# Fitting a minibinder to the edge of an aspartate kinase sheet

An exposed strand poses a double chemical problem: its backbone offers hydrogen bonds in fixed directions, while the surrounding side chains mix greasy, polar and charged surfaces. A 73-residue minibinder faces such a site on aspartate kinase.

Target sequence: MAPRVKLRLLDGAYGVARLHADASIPAWADGAGFLSISRTDDELSVVCRQERIPDDVQSDIGWNCLKLQGPFAFDETGIVLSVIEPLSTNDIGIFVVSTFDGDHLLVKSKDLEKTSELLADAGHSLV

Starting binder: SELLSLREAVRAALDSAGGREIASLEVRRYPDPNAPDNKLKAEITLRYADDGERKTVIYEGDEDGFRFAKEEN

Structure prediction before any mutation:
């Protein structure tokens, strides 16, 4: 039987900002909601509430954040796949940020209604 | 234990690398699912340039600050 996942829509809209790899972690990144900062040799990438991203920072905005509600055992396979597969096979653009305590799924705001329908059809629920 | 801002916690985590070169840094700040409402985790993951191994340092707190909770390797 395929997993049935409860997802929670977080408040607000999100953006993905790209800064130079050597940039300092910006003060504007910290605030309400989910925050993800990743630094590699190529860039400093920030995922946060979009209203905090300055207008002059290169960014991709208009995302909604869905938290996959646990608990899930570490050895429980297919949880994330069961959520993203119905979206990917229906051409919904997404990305996932994993943490120790779970996963956050980001979808474009324009696709949120269709995402909800697809997740429900797969046996999941959006709360 | 000392209350730290998010940026101070990141600095402390980087200092804990003992001078090793870091290939990547990831910071995740999110509501703590195992704690009362308004509690937050700050998860800081370092990946070392020399061997590709990673270390994750977890801080716990709220909007007023974070305290060190644990380290995972």

All structures and binding outcomes here come from computation, not measurement. Target residues are marked as such; all others belong to the binder.

## The paired strand

Trial 1. How does a variant with glutamate in place of Ser24, tryptophan in place of Val27 and histidine in place of Pro33 compare with the start? Ser24 grazes target Arg39 and Thr40, Val27 pairs backbones with target Ile37, and Pro33 meets target Asp101.

Prediction: It falls far short, with no reliable placement. Tryptophan may be too bulky for the strand pairing.

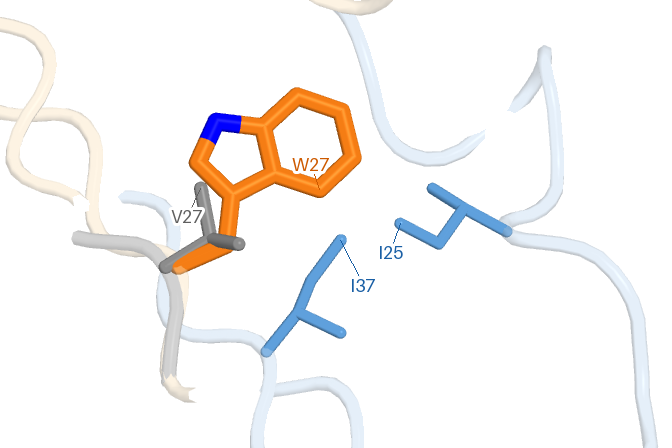
Tryptophan (orange) in place of Val27 (gray), with target Ile25 and Ile37 (blue). The close-ups each come from a single predicted structure, whose polar contacts are dashed; a bond that most other predictions lack is treated as absent in the text.

Trial 2. Would tyrosine in place of both Ser24 and Val27, with asparagine in place of Arg29, loosen the binder's grip? The first two adjoin target Thr40 and Ile37, respectively; Arg29 forms a salt bridge with target Asp30.

Prediction: Yes, the modelled grip loosens greatly, leaving the pose uncertain. Crowding at 27 and lost charge at 29 are both plausible causes.

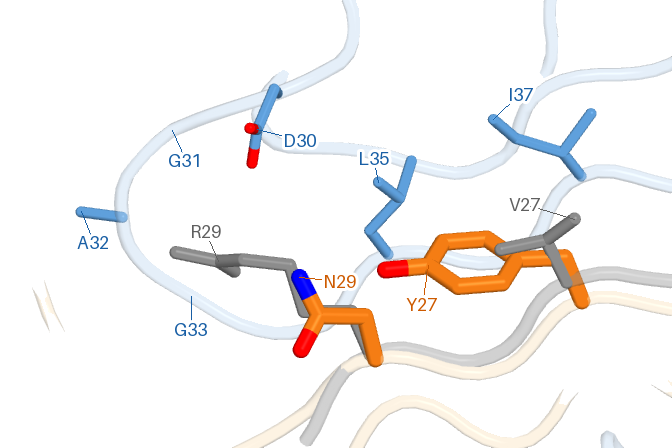
Asparagine in place of Arg29 and tyrosine in place of Val27, overlaid on the earlier pose near target Asp30 and Ile37.

Trial 3. Do tryptophan in place of Leu25, asparagine in place of Arg28 and phenylalanine in place of Pro33 improve affinity? Leu25 pairs backbones with target Arg39, Arg28 hydrogen-bonds to target Ser36 and Ser38, and Pro33, in a loop, touches target Asp101.

Prediction: Yes, computed affinity improves, making this the best design so far and the base for further changes. Trp25 keeps the pairing and nestles against target Ile25, Ile37, Arg39 and Leu44. Asn28 bonds to target Ser36, and Phe33 reaches target Arg8, Leu10 and Lys67. Burying more nonpolar surface probably helps.

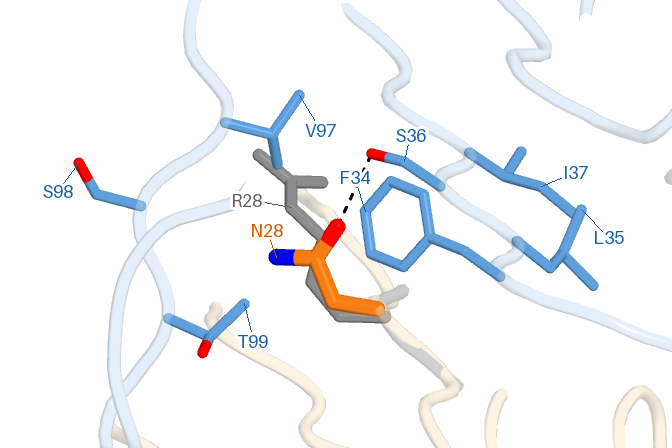
Asparagine in place of Arg28, near target Ser36 and Thr99.

## The flanking helix and second strand

Trial 4. How does the binder compare with glutamate in place of Lys41 and aspartate in place of Glu43? On the second strand, Lys41 forms a salt bridge with target Asp101, and Glu43 lies against target Thr99 and Phe100.

Prediction: It falls short of the best design so far. Asp43 retains a hydrogen bond to the backbone of target Phe100, but Glu41 puts negative charge beside target Asp101, suggesting repulsion.

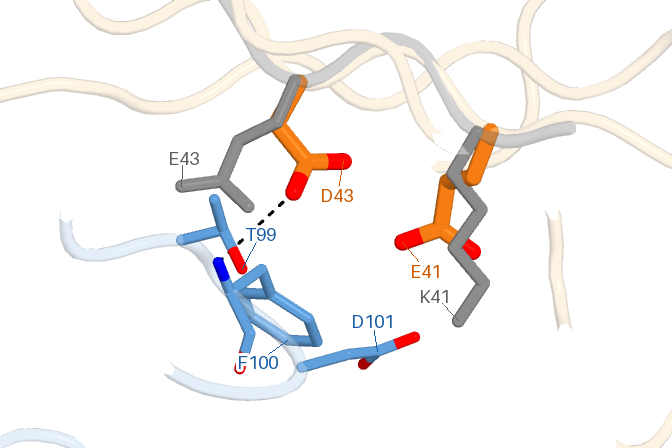
Glutamate in place of Lys41 and aspartate in place of Glu43, near target Phe100 and Asp101.

Trial 5. Would phenylalanine in place of Leu6 and glutamine in place of Arg29 cost grip? Leu6, on the helix, skims target Asp30 and Leu35; Arg29 pairs its charge with that aspartate.

Prediction: Yes, the expected grip is much looser. Phe6 contacts target Leu35 and Ile37, while Gln29 preserves the hydrogen bonds to the target backbone. The missing salt bridge may outweigh the added packing.

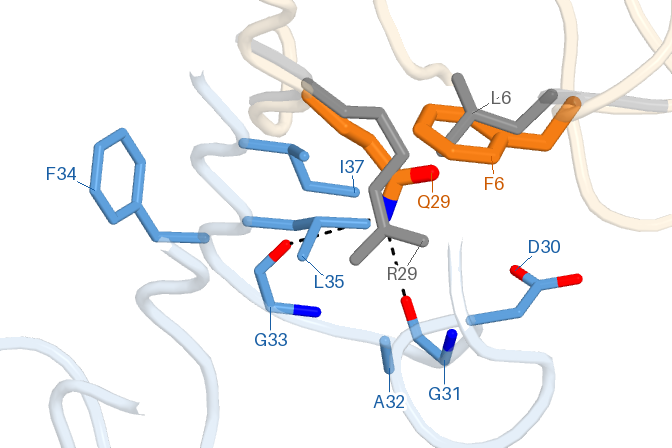
Phenylalanine in place of Leu6 and glutamine in place of Arg29, near target Asp30, Leu35 and Ile37.

Trial 6. Does affinity improve with lysine in place of Asn28, tyrosine in place of Phe33 and leucine in place of Lys70? Asn28 touches target Ser36 and Thr99, Phe33 meets target Arg8, Leu10 and Lys67, and Lys70 has no lasting target partner.

Prediction: No, computed affinity is about steady, and the changes are not kept. Lys28 stretches along target Val97 to Thr99, Tyr33 only brushes target Lys67, and Leu70 stays clear. Gains and losses may cancel.

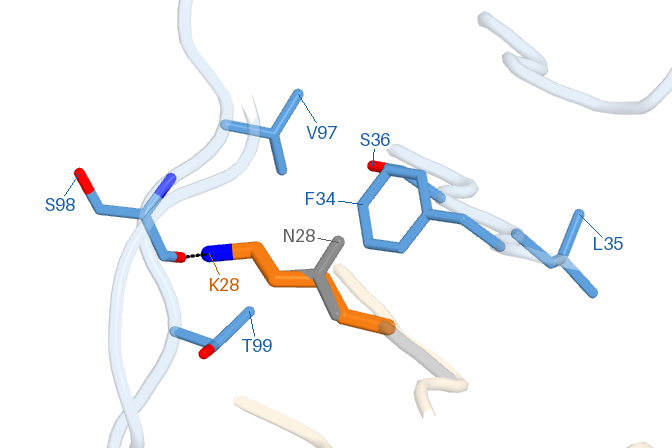
Lysine in place of Asn28, near target Ser36, Val97, Ser98 and Thr99.

Trial 7. How do glutamate in place of Arg7 and serine in place of Glu43 measure up? Arg7, on the helix, hydrogen-bonds to the backbone of target Ile25, as Glu43 does to that of target Phe100.

Prediction: The variant trails the best design so far. Both bonds vanish, and Tyr30 and Phe33 lose some packing, so the effect may spread beyond the changed positions.

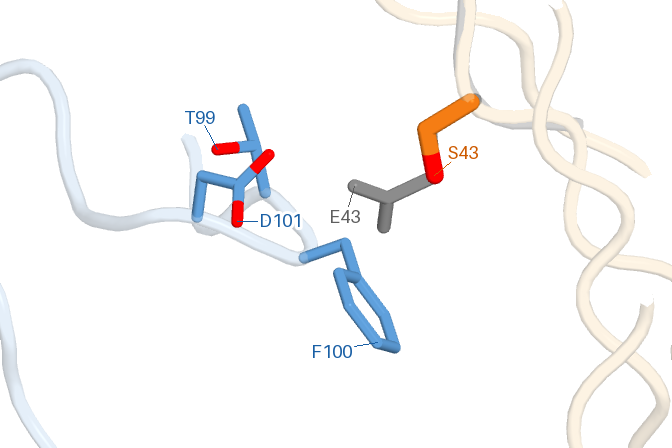
Serine in place of Glu43, near target Thr99 and Phe100.

## The surfaces around target Asp30 and Thr99

Trial 8. Would grip slacken with lysine in place of Arg7, proline in place of Ser24 and histidine in place of Tyr30? Arg7 touches target Ile25, Ser24 meets target Thr40, and Tyr30 rests among target Phe34, Thr99, Asp101 and His104.

Prediction: Yes, the modelled grip slackens sharply, and no dependable pose emerges. Proline might distort the strand, though its effect is not isolated.

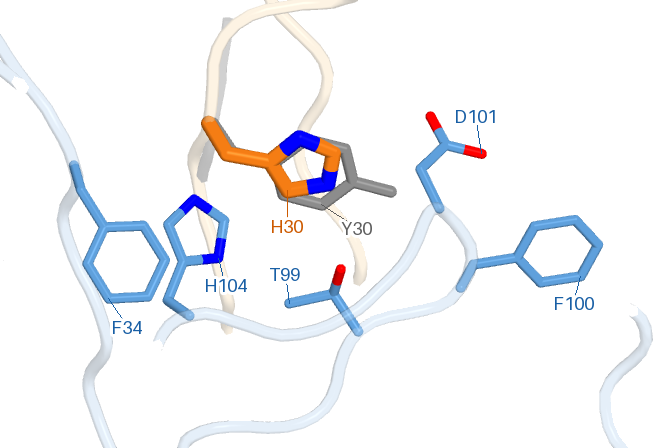
Histidine in place of Tyr30, near target Phe34, Thr99 and His104.

Trial 9. Do aspartate in place of Leu6, lysine in place of Arg29 and arginine in place of Lys41 raise affinity? Leu6 grazes target Asp30, while Arg29 and Lys41 form salt bridges with target Asp30 and Asp101, respectively.

Prediction: No, expected affinity drops steeply, and the binder's position is unresolved. One possibility is that Asp6 repels target Asp30.

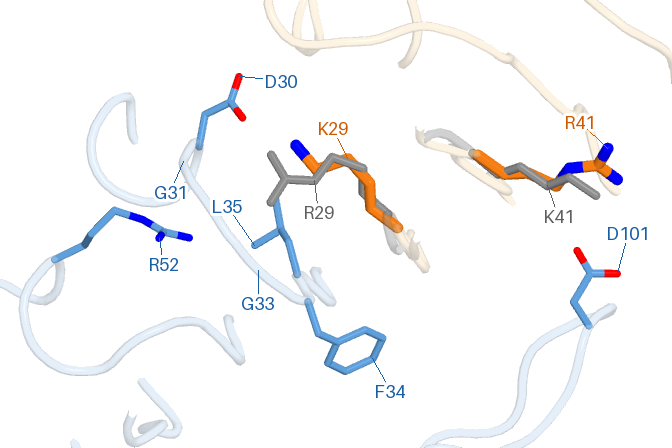
Lysine in place of Arg29 and arginine in place of Lys41, overlaid on the earlier pose near target Asp30 and Asp101.

Trial 10. How do histidine in place of Tyr30 and glutamine in place of Glu43 compare? Both existing residues touch target Thr99, with Tyr30 also against target Phe34 and Glu43 against target Phe100.

Prediction: The variant falls short of the best design so far. Both new residues keep the same partners, so the contacts do not explain the decline.

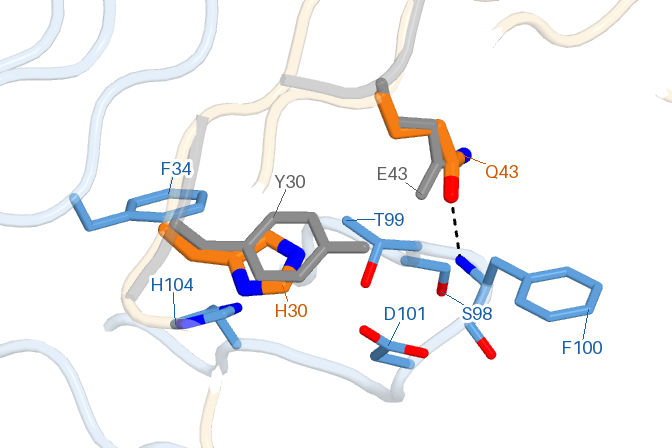
Histidine in place of Tyr30 and glutamine in place of Glu43, near target Phe34, Thr99 and Phe100.

Trial 11. Would phenylalanine in place of Leu6, serine in place of Arg7 and alanine in place of Glu43 weaken the hold? Leu6 skims target Asp30 and Leu35, while Arg7 and Glu43 bond to target Ile25 and Phe100, respectively.

Prediction: Yes, the computed hold weakens greatly. Phe6 leans on target Asp30 and Leu35, but Ser7 disengages and Ala43 scarcely reaches target Phe100. Val27 also loses its packing against target Ile37. Together, these losses probably outweigh the ring's contacts.

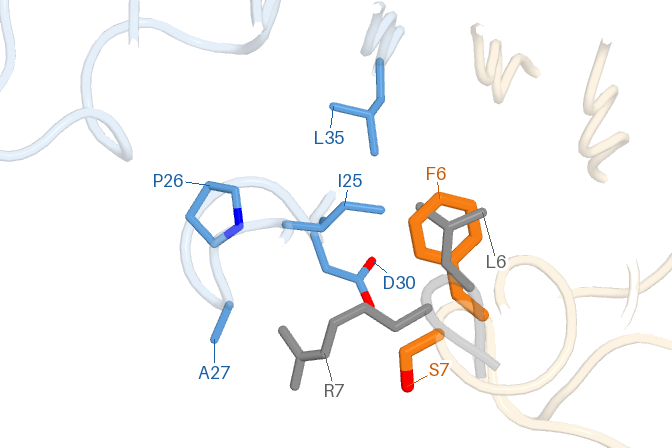
Phenylalanine in place of Leu6 and serine in place of Arg7, near target Ile25, Asp30 and Leu35.

## The strand edge and the patch at target Phe100

Trial 12. Is affinity improved by phenylalanine in place of Arg7, aspartate in place of Trp25 and histidine in place of Asn28? Arg7 touches target Ile25, Trp25 covers the adjoining hydrophobic patch, and Asn28 bonds to target Ser36.

Prediction: No, modelled affinity plunges, with no trustworthy arrangement. A small, charged aspartate is probably a poor cover for that patch.

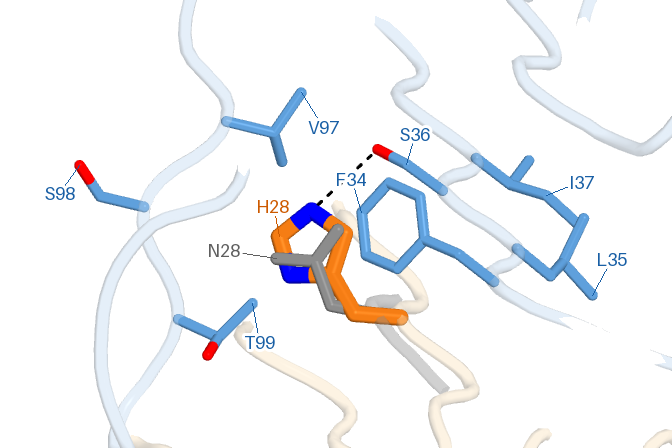
Histidine in place of Asn28, near target Ser36 and Thr99.

Trial 13. How does the binder fare with leucine in place of Val27, lysine in place of Arg29 and methionine in place of Glu43? The existing residues engage target Ile37, Asp30 and Phe100, respectively.

Prediction: It outperforms the best design so far, and all three changes carry forward. Leu27 maintains the strand pairing and Lys29 the salt bridge, without arginine's closeness to target Arg52. Met43, Ile58 and Lys70 gather against target Phe100. Less repulsion and better packing may both contribute.

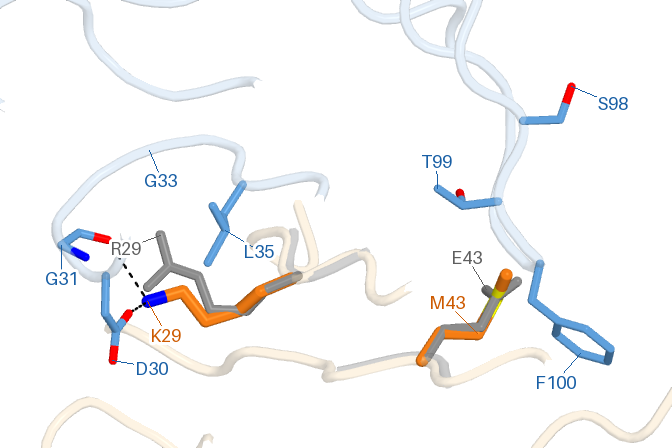
Lysine in place of Arg29 and methionine in place of Glu43, near target Asp30 and Phe100.

Trial 14. Would threonine in place of Arg7 and aspartate in place of Met43 loosen the grip? Arg7 bonds to target Ile25, and Met43 rests against target Thr99 and Phe100.

Prediction: No, the expected grip tightens, and both changes are kept. Thr7 only grazes target Ile25, while Asp43 touches target Phe100 and hydrogen-bonds to its backbone. That bond may help, which makes Glu41 the likelier culprit in trial 4.

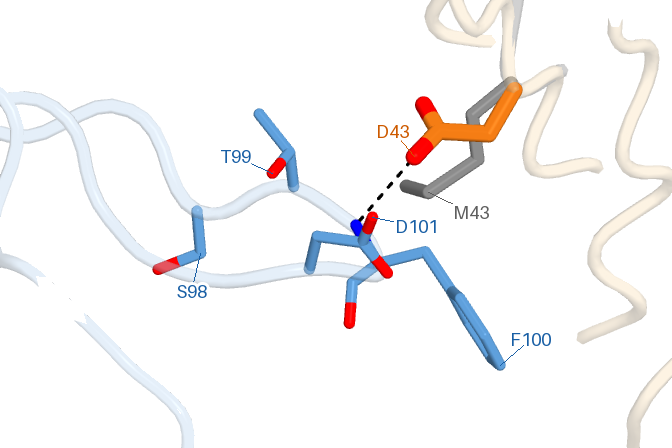
Aspartate in place of Met43, near target Thr99 and Phe100.

## The first strand and its following loop

Trial 15. Do alanine in place of Lys29, glycine in place of Pro36 and valine in place of Glu72 improve affinity? Lys29 bonds to target Asp30 and Gly31, Pro36 makes no consistent target contact, and Glu72 touches target Phe100.

Prediction: No, computed affinity drops. Gly36 stays clear and Val72 keeps its partner. Ala29 still pairs backbones with target Leu35 but loses lysine's salt bridge and side-chain hydrogen bond, a likely cost.

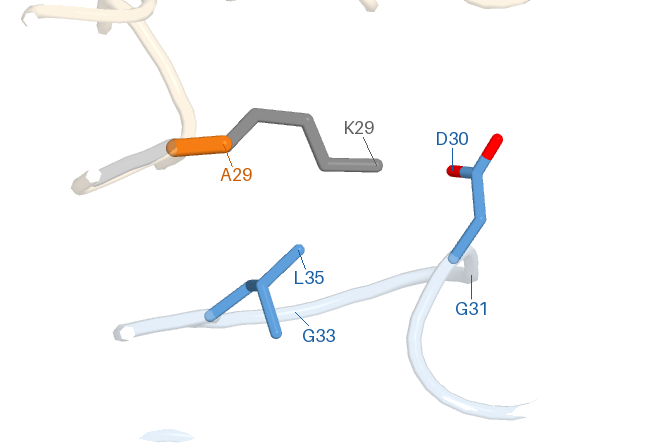
Alanine in place of Lys29, near target Asp30, Gly31 and Leu35.

Trial 16. How do aspartate in place of Glu26, glutamine in place of Leu27 and arginine in place of Tyr30 compare? Glu26 meets target Ser38, Leu27 meets target Ile37, and Tyr30 lies by target Phe34 and Thr99.

Prediction: The variant falls far short of the best design so far and cannot be placed reliably. Replacing leucine and an aromatic ring with more polar groups may undermine packing.

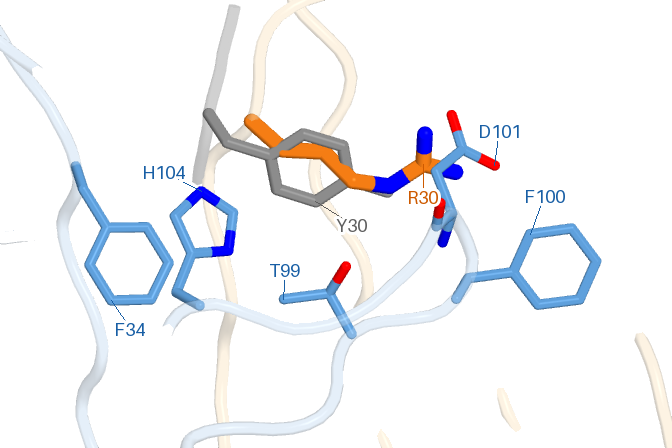
Arginine in place of Tyr30, overlaid on the earlier pose near target Phe34, Thr99 and Asp101.

Trial 17. Would lysine in place of both Leu6 and Phe33 cost grip? Leu6 contacts target Asp30, and Phe33 lies against target Arg8 and Lys67.

Prediction: Yes, the modelled grip loosens. Lys6 gains a salt bridge to target Asp30 as Lys29 loses its own, suggesting competition. Lys33 bonds to the backbone of target Asp101 and leaves the basic patch, perhaps repelled.

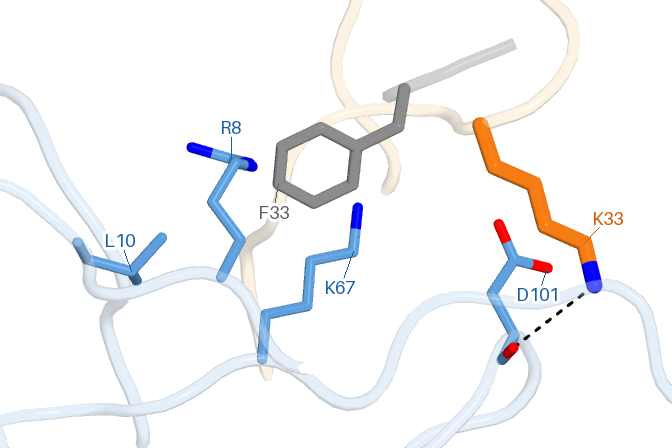
Lysine in place of Phe33, near target Arg8, Lys67 and Asp101.

## The whole interface

The overall best design comes from trial 14 and is predicted to bind far better than the start. It carries Thr7, Trp25, Leu27, Asn28, Lys29, Phe33 and Asp43.

Final binder: SELLSLTEAVRAALDSAGGREIASWELNKYPDFNAPDNKLKADITLRYADDGERKTVIYEGDEDGFRFAKEEN

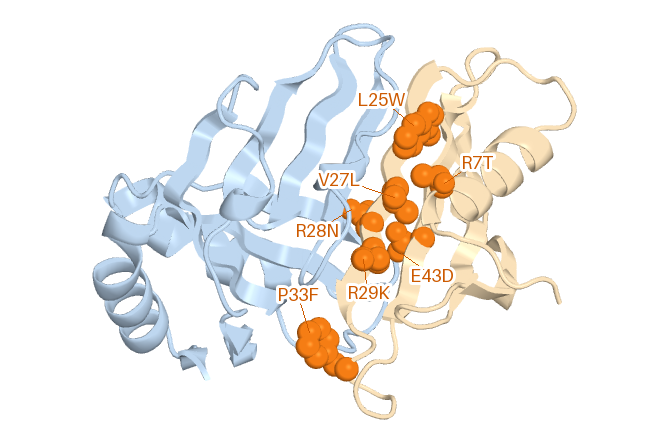
The final complex, with the target pale blue, the binder pale orange and side chains that differ from the start as orange spheres.

Because every trial combines changes, preferences at single positions are inferences. The predictions favor a strand whose positions 25, 27 and 29 pair with the backbone of target Arg39, Ile37 and Leu35. Packing appears best served by tryptophan at 25, a moderate aliphatic side chain at 27, tyrosine at 30 and phenylalanine at 33. Positive charges at 29 and 41 complement target Asp30 and Asp101, while aspartate at 43 suits the backbone of target Phe100.

The predictions disfavor combinations that put an aromatic ring at 27, remove the charge at 29, shrink 43 to serine or alanine, set acids beside the target's aspartates, or add a lysine that competes for an existing salt bridge.